# A helical minibinder against a MerR family regulator

The binder covers a largely helical surface of a MerR family transcriptional regulator from a Hyphomicrobiaceae bacterium. A leucine-rich hydrophobic strip runs along this surface, bordered by polar and charged side chains.

Target sequence: MADASADKNEVEVLEGARECTLEELCVACQVEADWVAELVEHGALEPVGGSRVEWRFRSLTFTSVAKAKRLQRDLGLNVPGIALALDLLEQIDALQIRLKTYENNVRIRRLPL

The 68-residue starting binder meets the strip with its first two helices and the loop between them.

Starting sequence: QRRSEERRRRRRRFLSRIVDEIIRLAARAPAGIQDFREAIRSVIRKFLSIIDPDDPAYRELRRLLRAL

Predicted structure:
């Protein structure tokens, strides 16, 4: 399925090879299942599937879990605070990307090429 | 010293970095692009809803919101 398209399209490659179960995520990231479930409950993680047994997490989830662990370790945030902080950091990143894109378009127009 | 004091210092540093980043976005935001400025206002309002009003970051963000 995703393996057949691994040599060309990055988006297509992500689906089959990069999903993991809740148990696999917890082992890989060294976190507790109930803590991950709280993050899902608060919208910080968005797996596919309707229940913990059915959940499938994409590989990008590992980055989000690493950020959540750091927020808890360094700031002492509880799960609701972590979820909000992650959401706001994503919004800041999105605004920075929009600004950079705008600035590049203006800068390119000024170049005498 | 106390663990709560160190946690408070880390929290203050985190919020200060966020405020600085928002200030940089606002200073560079093009004046004529209203949806970009409104997006910054939305982020500020959300932070204000979770920040202790006594935190210096709260006052800084409120000041920035009024200036936008």
């Amino acid at each position: 399925m995703a393996d057949a398209s691994a040599d060309k399209n990055e988006v297509e490659v992500l689906e089959g090879a990069r999903e993991c179960t809740l148990e696999e995520l917890c082992v890989a990231c060294q976190v507790e299942a109930d803590w991950v479930a709280e993050l899902v409950e608060h919208g910080a993680l968005e797996p596919v599937g309707g229940s913990r047994v059915e959940w499938r997490f994409r590989s990008l989830t590992f980055t989000s879990v690493a950020k959540a662990k750091r927020l808890q370790r360094d700031l002492g945030l509880n799960v609701p605070g972590i979820a909000l902080a992650l959401d706001l950091l994503e919004q800041i990143d999105a605004l920075q990307i929009r600004l950079k894109t705008y600035e590049n378009n203006v800068r390119i127009r000024r170049l005498p090429l | 010293q106390r663990r709560s004091e160190e946690r408070r210092r880390r929290r203050r540093r985190f919020l200060s970095r966020i405020v600085d980043e928002i200030i940089r976005l606002a200073a560079r935001a093009p004046a004529g692009i209203q949806d970009f400025r409104e997006a910054i206002r939305s982020v500020i309002r959300k932070f204000l809803s979770i920040i202790d009003p006594d935190d210096p970051a709260y006052r800084e963000l409120r000041r920035l919101l009024r200036a936008l």

All structures and changes in binding described here come from computation, not experiment. Each design is built on and compared with the current lead, initially the starting binder.

## 1. Arg11Ser, Asp35Glu, Ala39Gly

Swapping in Arg11Ser, Asp35Glu and Ala39Gly leaves predicted binding about level. Position 11 stays marginal, and Glu35 preserves the salt bridge to the target's Arg98. Binder positions 39 and 36 lose packing against target Leu95, but Phe36 gains the target's Tyr102, perhaps in compensation. The swaps are not kept.

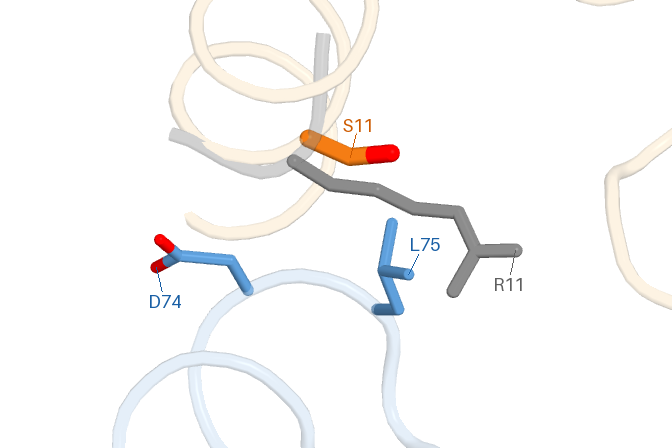
Arg11Ser near target Asp74 and Leu75, with the old binder overlaid on the new pose (old side chain gray, new orange, target residues blue). Only one of the repeated predictions is pictured each time, with dashes for its possible hydrogen bonds; some don't hold up in repeat predictions, and the text doesn't count them.

## 2. Ala39Phe, Phe47Arg

Ala39Phe with Phe47Arg is predicted to weaken binding greatly. In the current lead, Ala39 rests on target Leu95, and Phe47 on target Leu88 and Ile92. The variant cannot be placed reliably; crowding at 39 or a charge on the hydrophobic strip could be responsible.

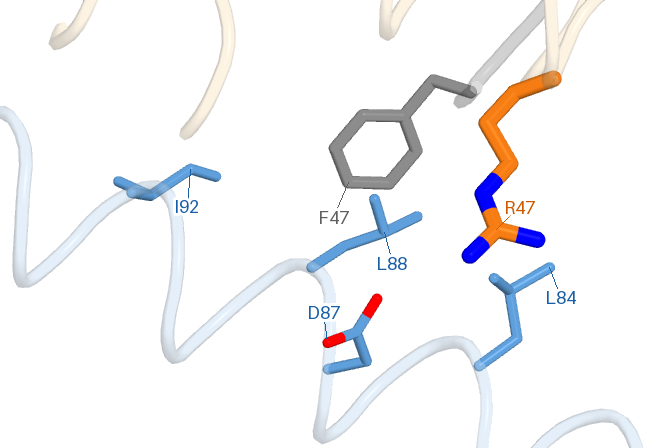
Phe47Arg overlaid on the earlier pose, near target Leu88 and Ile92.

## 3. Pro30Tyr, Phe36Gln

With Pro30Tyr and Phe36Gln, the modelled interaction gets much weaker. Pro30 originally meets target Tyr102, while Phe36 covers target Leu95, Arg98 and Leu99. The new arrangement is uncertain, but losing proline may loosen the loop, and glutamine offers less nonpolar surface than phenylalanine.

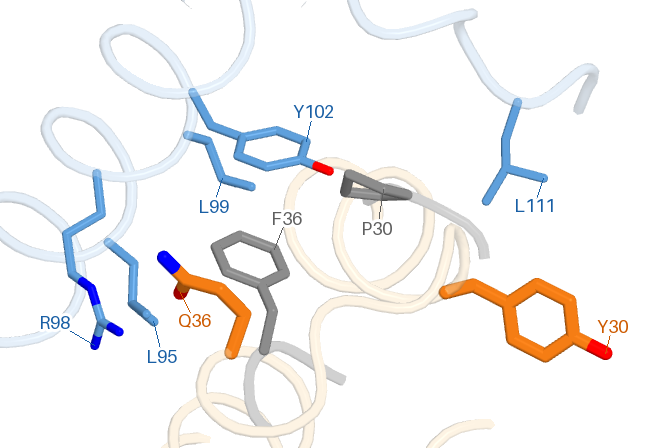
Phe36Gln and Pro30Tyr with target Leu95, Arg98, Leu99 and Tyr102.

## 4. Phe14Tyr, Glu21Asp, Leu25Glu

The design carrying Phe14Tyr, Glu21Asp and Leu25Glu is far inferior by the score. The original residues respectively contact target Leu71 and Leu75, hydrogen-bond to Gln96, and lie against Leu95 and Gln96. No dependable complex emerges, possibly because a carboxylate beside Leu95 is costly to strip of water.

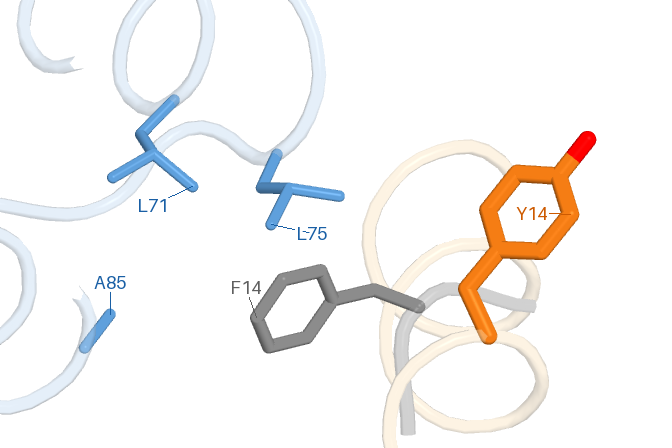
Phe14Tyr superimposed on the earlier pose, with target Leu71, Leu75 and Ala85.

## 5. Phe14His, Leu25Arg, Phe47Tyr

Phe14His, Leu25Arg and Phe47Tyr are expected to make a much weaker binder. All three add polarity where the binder meets target leucines, which plausibly undermines hydrophobic packing. Without a trustworthy model of the complex, their individual roles remain unclear.

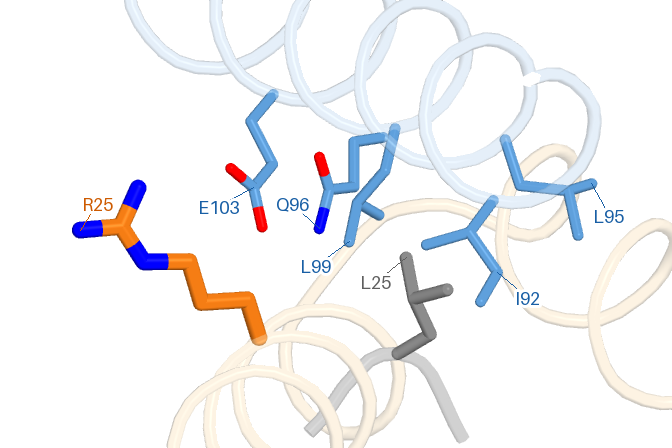
Leu25Arg overlaid on the earlier pose, near target Leu95, Gln96 and Leu99.

## 6. Leu25Lys, Arg28Lys, Lys46Arg

Together, Leu25Lys, Arg28Lys and Lys46Arg are predicted to weaken binding sharply. In the current lead, Arg28 lies on target Leu99 and pairs with Glu103, while Lys46 leans on target Leu88. Those two swaps conserve charge, so suspicion falls on the new charge at 25, although the variant's contacts are unresolved.

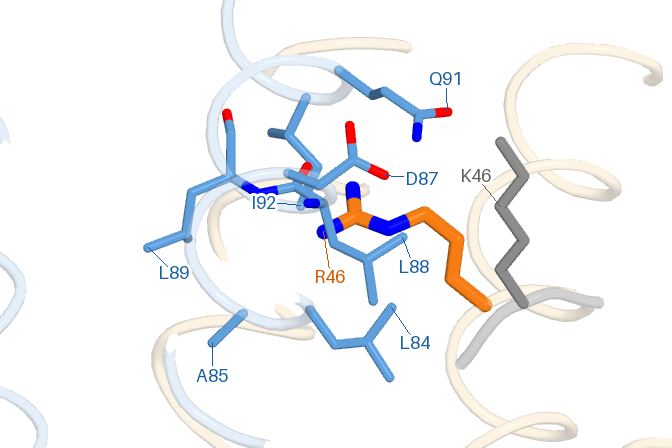
Lys46Arg placed on the earlier pose, near target Asp87, Leu88 and Gln91.

## 7. Arg10Gln, Lys46Tyr

The modelled interaction becomes far weaker with Arg10Gln and Lys46Tyr. These replace positively charged side chains lying against target Asp74 and Leu88, respectively. Lost attraction to Asp74 or a poorly fitting ring might matter, but no reliable structure is available to decide.

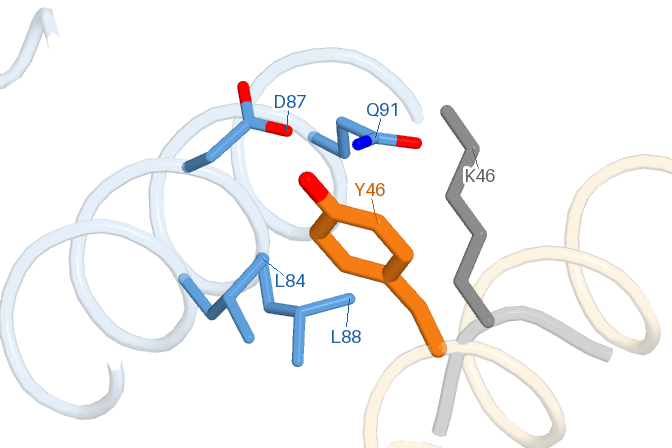
Lys46Tyr with target Leu84, Asp87, Leu88 and Gln91.

## 8. Glu21Asp, Val43Ile

Glu21Asp with Val43Ile is predicted to strengthen binding. The shorter Asp21 gives up the hydrogen bond to target Gln96, while Ile43 brings an extra carbon to the same partners, Gln91 and Ile92.

Packing also shifts elsewhere. Binder Leu15 gains target Leu75, binder Ile18 moves from Ile92 to Leu89, and binder Ile22 takes up Ile92, although binder Ile50 leaves Leu84. A closer hydrophobic fit may outweigh the lost bond. This design becomes the current lead.

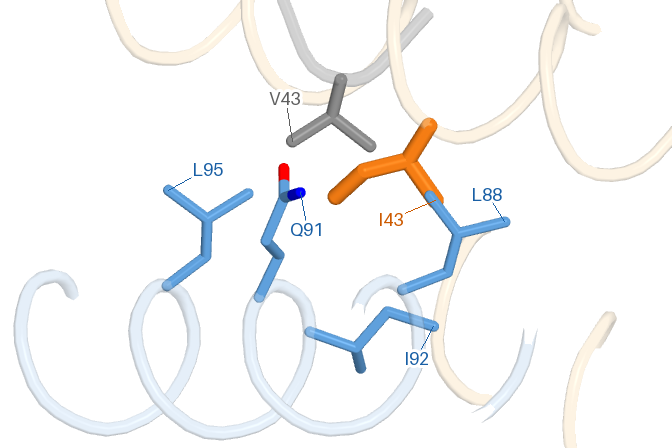
Val43Ile among target Leu88, Gln91, Ile92 and Leu95.

## 9. Arg11Glu, Leu15Met

Arg11Glu and Leu15Met give a design that is far inferior by the score. Both original residues sit against target Leu75. The variant's placement is doubtful, but glutamate could repel the neighbouring target Asp74, and flexible methionine may fit less snugly than leucine.

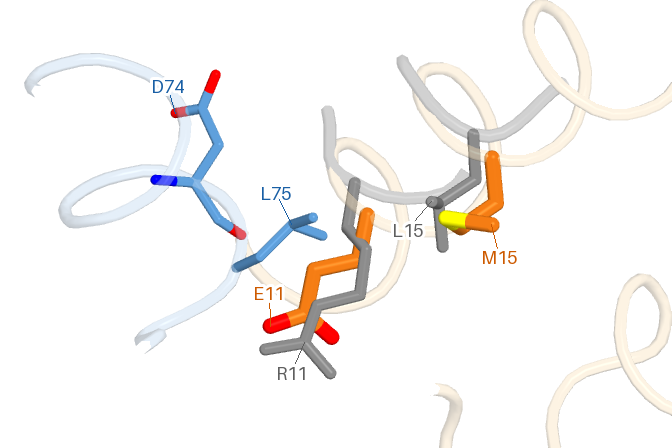
Arg11Glu and Leu15Met beside target Asp74 and Leu75.

## 10. Ala39Trp, Ile40Tyr, Ile50Leu

With Ala39Trp, Ile40Tyr and Ile50Leu, the design is expected to be a far weaker binder. Previously, Ala39 contacts target Leu95, Ile40 grazes it, and Ile50 meets target Leu77 and Ala85. No convincing complex forms in the model, perhaps because two large aromatic groups crowd the second helix.

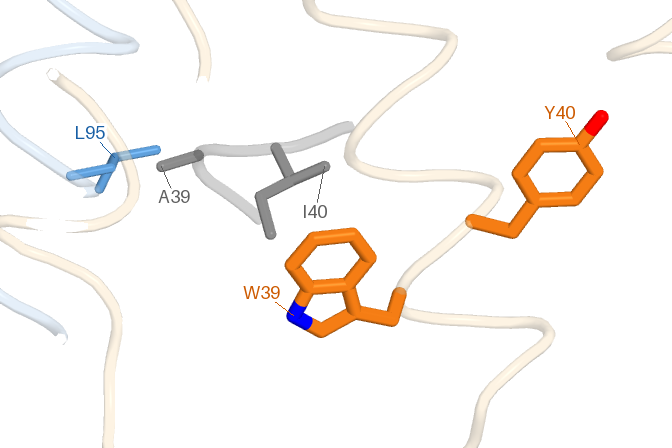
Ile40Tyr and Ala39Trp overlaid on the earlier pose, beside target Leu95.

## 11. Arg11Ala, Phe14Asn, Asp21Asn

Arg11Ala, Phe14Asn and Asp21Asn make the modelled interaction weaker. Positions 11 and 14 leave the target's leucines for Asp74, to which Asn14 hydrogen-bonds. Asn21 has no lasting partner, and binder Pro30 loses target Leu99. The new bond apparently fails to repay the lost packing.

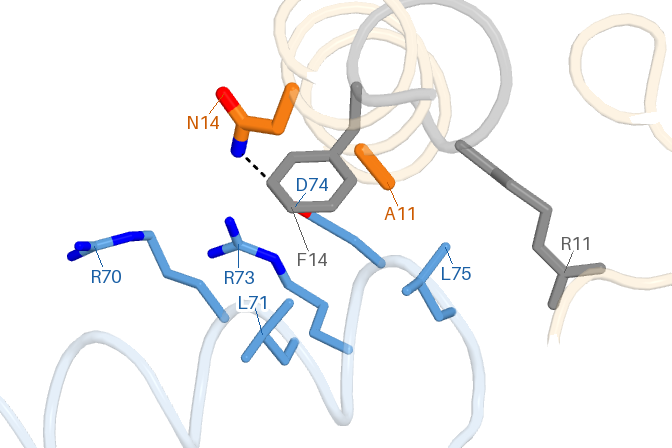
Phe14Asn and Arg11Ala with target Leu71, Asp74 and Leu75.

## 12. Asp21Asn, Phe36Lys, Ile40Arg

Combining Asp21Asn, Phe36Lys and Ile40Arg is predicted to weaken binding severely. Asp21 and Ile40 only brush the target, whereas Phe36 spans its Leu95, Arg98 and Leu99. The new contacts are uncertain, but two positive charges seem ill suited to a hydrophobic patch bordered by arginine.

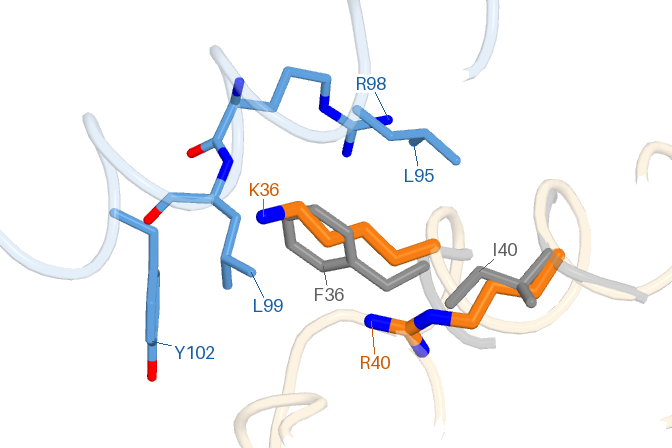
Phe36Lys and Ile40Arg superimposed on the earlier pose, near target Leu95, Arg98 and Leu99.

## 13. Lys46Gln, Leu64Ile, Arg66Ala

The design with Lys46Gln, Leu64Ile and Arg66Ala is superior by the score and becomes the current lead. Gln46 keeps target Leu88 but loses Leu84, and positions 64 and 66, on the third helix, make no persistent target contact before or after. The contacts do not explain the gain.

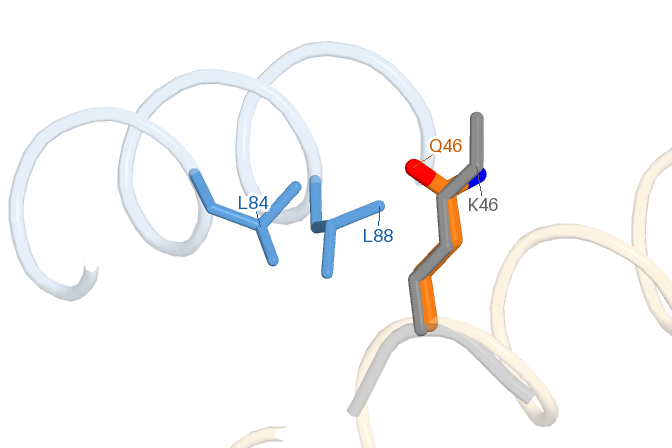
Lys46Gln beside target Leu84 and Leu88.

## 14. Phe14Ala, Ala39Gln

With Phe14Ala and Ala39Gln, the modelled interaction gets stronger, and both swaps are carried forward. Phe14 covers target Arg70, Leu71 and Leu75, whereas Ala14 merely skims Asp74 and Leu75. Gln39 retains target Leu95 and adds a hydrogen bond to Arg98. The benefit could come from that bond, reduced bulk at 14, or both.

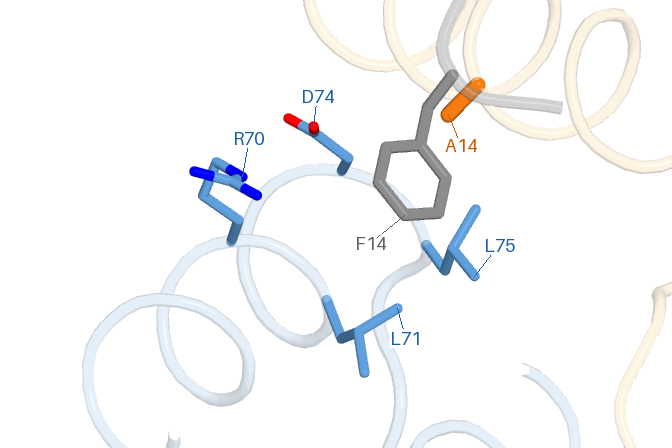
Phe14Ala with target Arg70, Leu71, Asp74 and Leu75.

## 15. Ile33Leu, Gln39Ala

Ile33Leu and Gln39Ala leave predicted binding essentially unchanged, so the current lead stands. Leu33 meets target Tyr102 as isoleucine does. Ala39 keeps target Leu95 but drops the bond to Arg98, suggesting that this bond is dispensable, unless Leu33 offsets its loss.

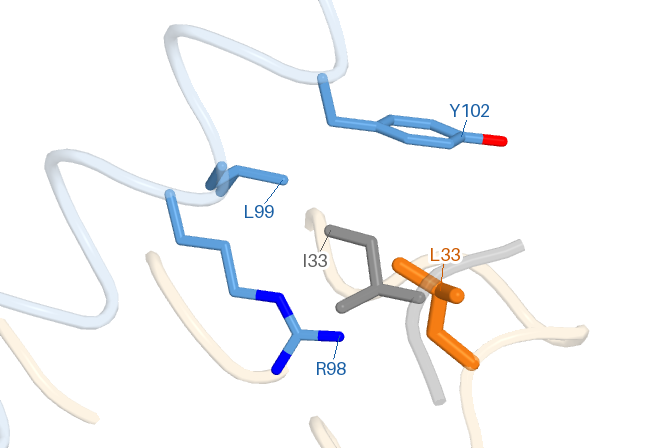
Ile33Leu near target Arg98, Leu99 and Tyr102.

## 16. Ala14Ile, Leu15Ile

Ala14Ile plus Leu15Ile is expected to yield a weaker binder. Both isoleucines lie against target Leu75, which Leu15 already contacts and Ala14 hardly reaches. Contacts alone do not account for the decline, though β-branched side chains may suit this helix less well.

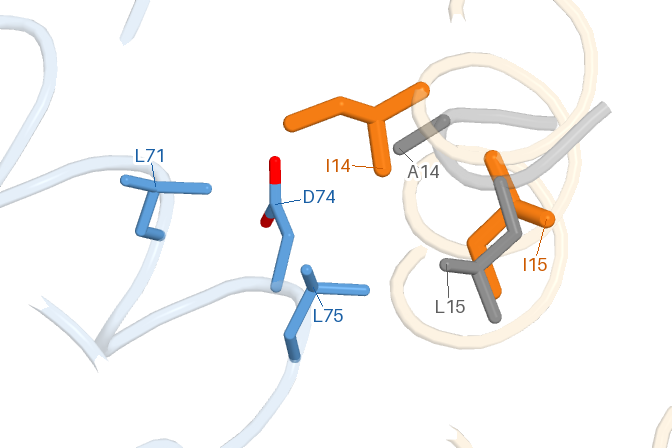
Ala14Ile and Leu15Ile with target Leu71, Asp74 and Leu75.

## 17. Phe47Pro, Ile50His

Phe47Pro and Ile50His are predicted to weaken binding drastically. In the current lead, Phe47 covers target Leu88, Leu89 and Ile92, and Ile50 meets target Leu77 and Ala85. The variant finds no credible docking arrangement. Proline probably disturbs the helix besides removing the ring, and histidine brings polarity to a nonpolar site.

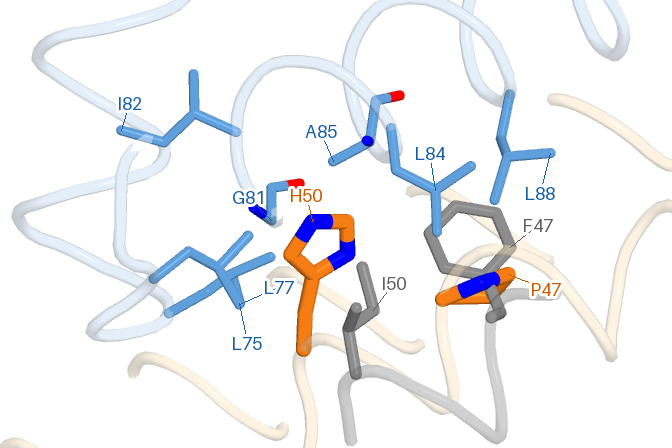
Ile50His and Phe47Pro overlaid on the earlier pose, near target Leu77, Ala85 and Leu88.

## 18. Gln34Pro, Asp35Glu

The design with Gln34Pro and Asp35Glu is comparable by the score and is not adopted. Neither residue at 34 engages the target steadily. Glu35 forms a salt bridge to target Arg98 that the current lead lacks, but competition from water may limit its value.

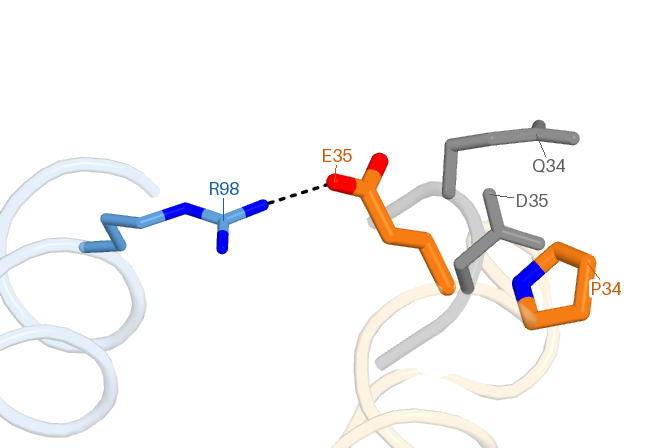
Asp35Glu and Gln34Pro with target Arg98.

## 19. Arg7Gln, Asp21Tyr

Arg7Gln with Asp21Tyr is inferior by the score. Position 7 stays peripheral, near target Asp74. Tyr21 turns glancing contacts with target Ile92 and Gln96 into full packing and hydrogen-bonds to Asp93, while binder Ile43 gains Leu88. These additions leave the decline unexplained, though losing a positive charge near Asp74 might contribute.

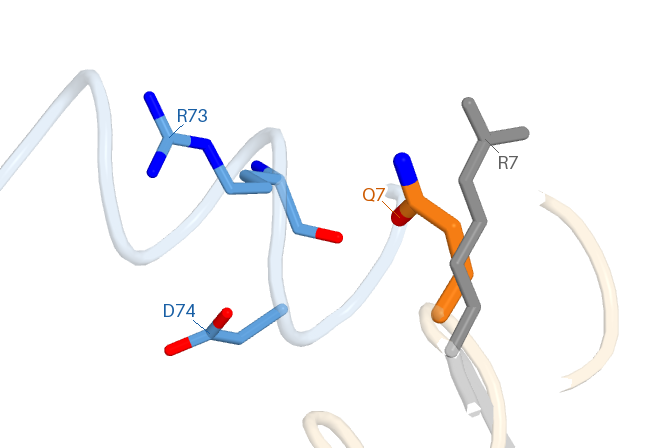
Arg7Gln beside target Arg73 and Asp74.

## What this target wants from a binder

Design 14 is the best overall and far superior to the start by the score. It carries Phe14Ala, Glu21Asp, Ala39Gln, Val43Ile, Lys46Gln, Leu64Ile and Arg66Ala, and its interface is modelled with confidence.

Final sequence: QRRSEERRRRRRRALSRIVDDIIRLAARAPAGIQDFREQIRSIIRQFLSIIDPDDPAYRELRRILAAL

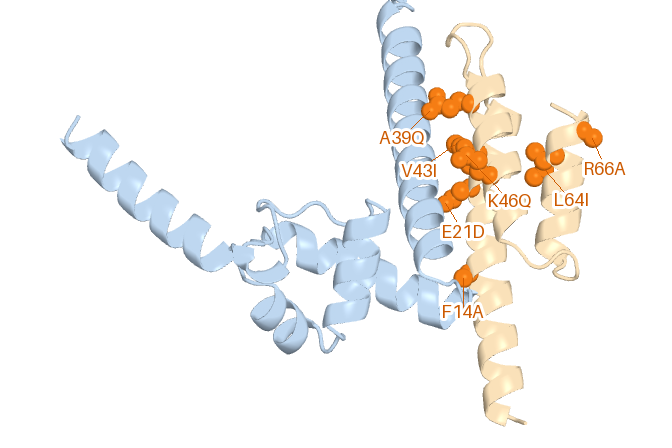
The final complex, with the target pale blue, the binder pale orange and side chains changed from the start as orange spheres.

The predictions favor a continuous hydrophobic face. On the binder's first helix, aliphatic Leu15, Ile18, Ile22 and Leu25 meet target Leu75, Leu89, Ile92 and Leu95, respectively. On the second, aromatic Phe36 and Phe47 join Ile43 and Ile50 along the strip. In the loop, nonpolar Pro30 and Ile33 cover target Tyr102, with leucine apparently acceptable at 33.

At the ends, the favored design pairs binder Arg10 with target Asp74 and binder Arg28 with target Glu103. Alanine suffices at binder position 14, alanine or glutamine suits 39, and aspartate and glutamine serve at 21 and 46.

Because the swaps come in groups, individual warnings are inferences. The predictions argue against charge at binder position 25, polar replacements for Phe36 or Phe47, large rings at 39, an acid at 11 and proline within the second helix. They also give no assurance that an added hydrogen bond or salt bridge will help.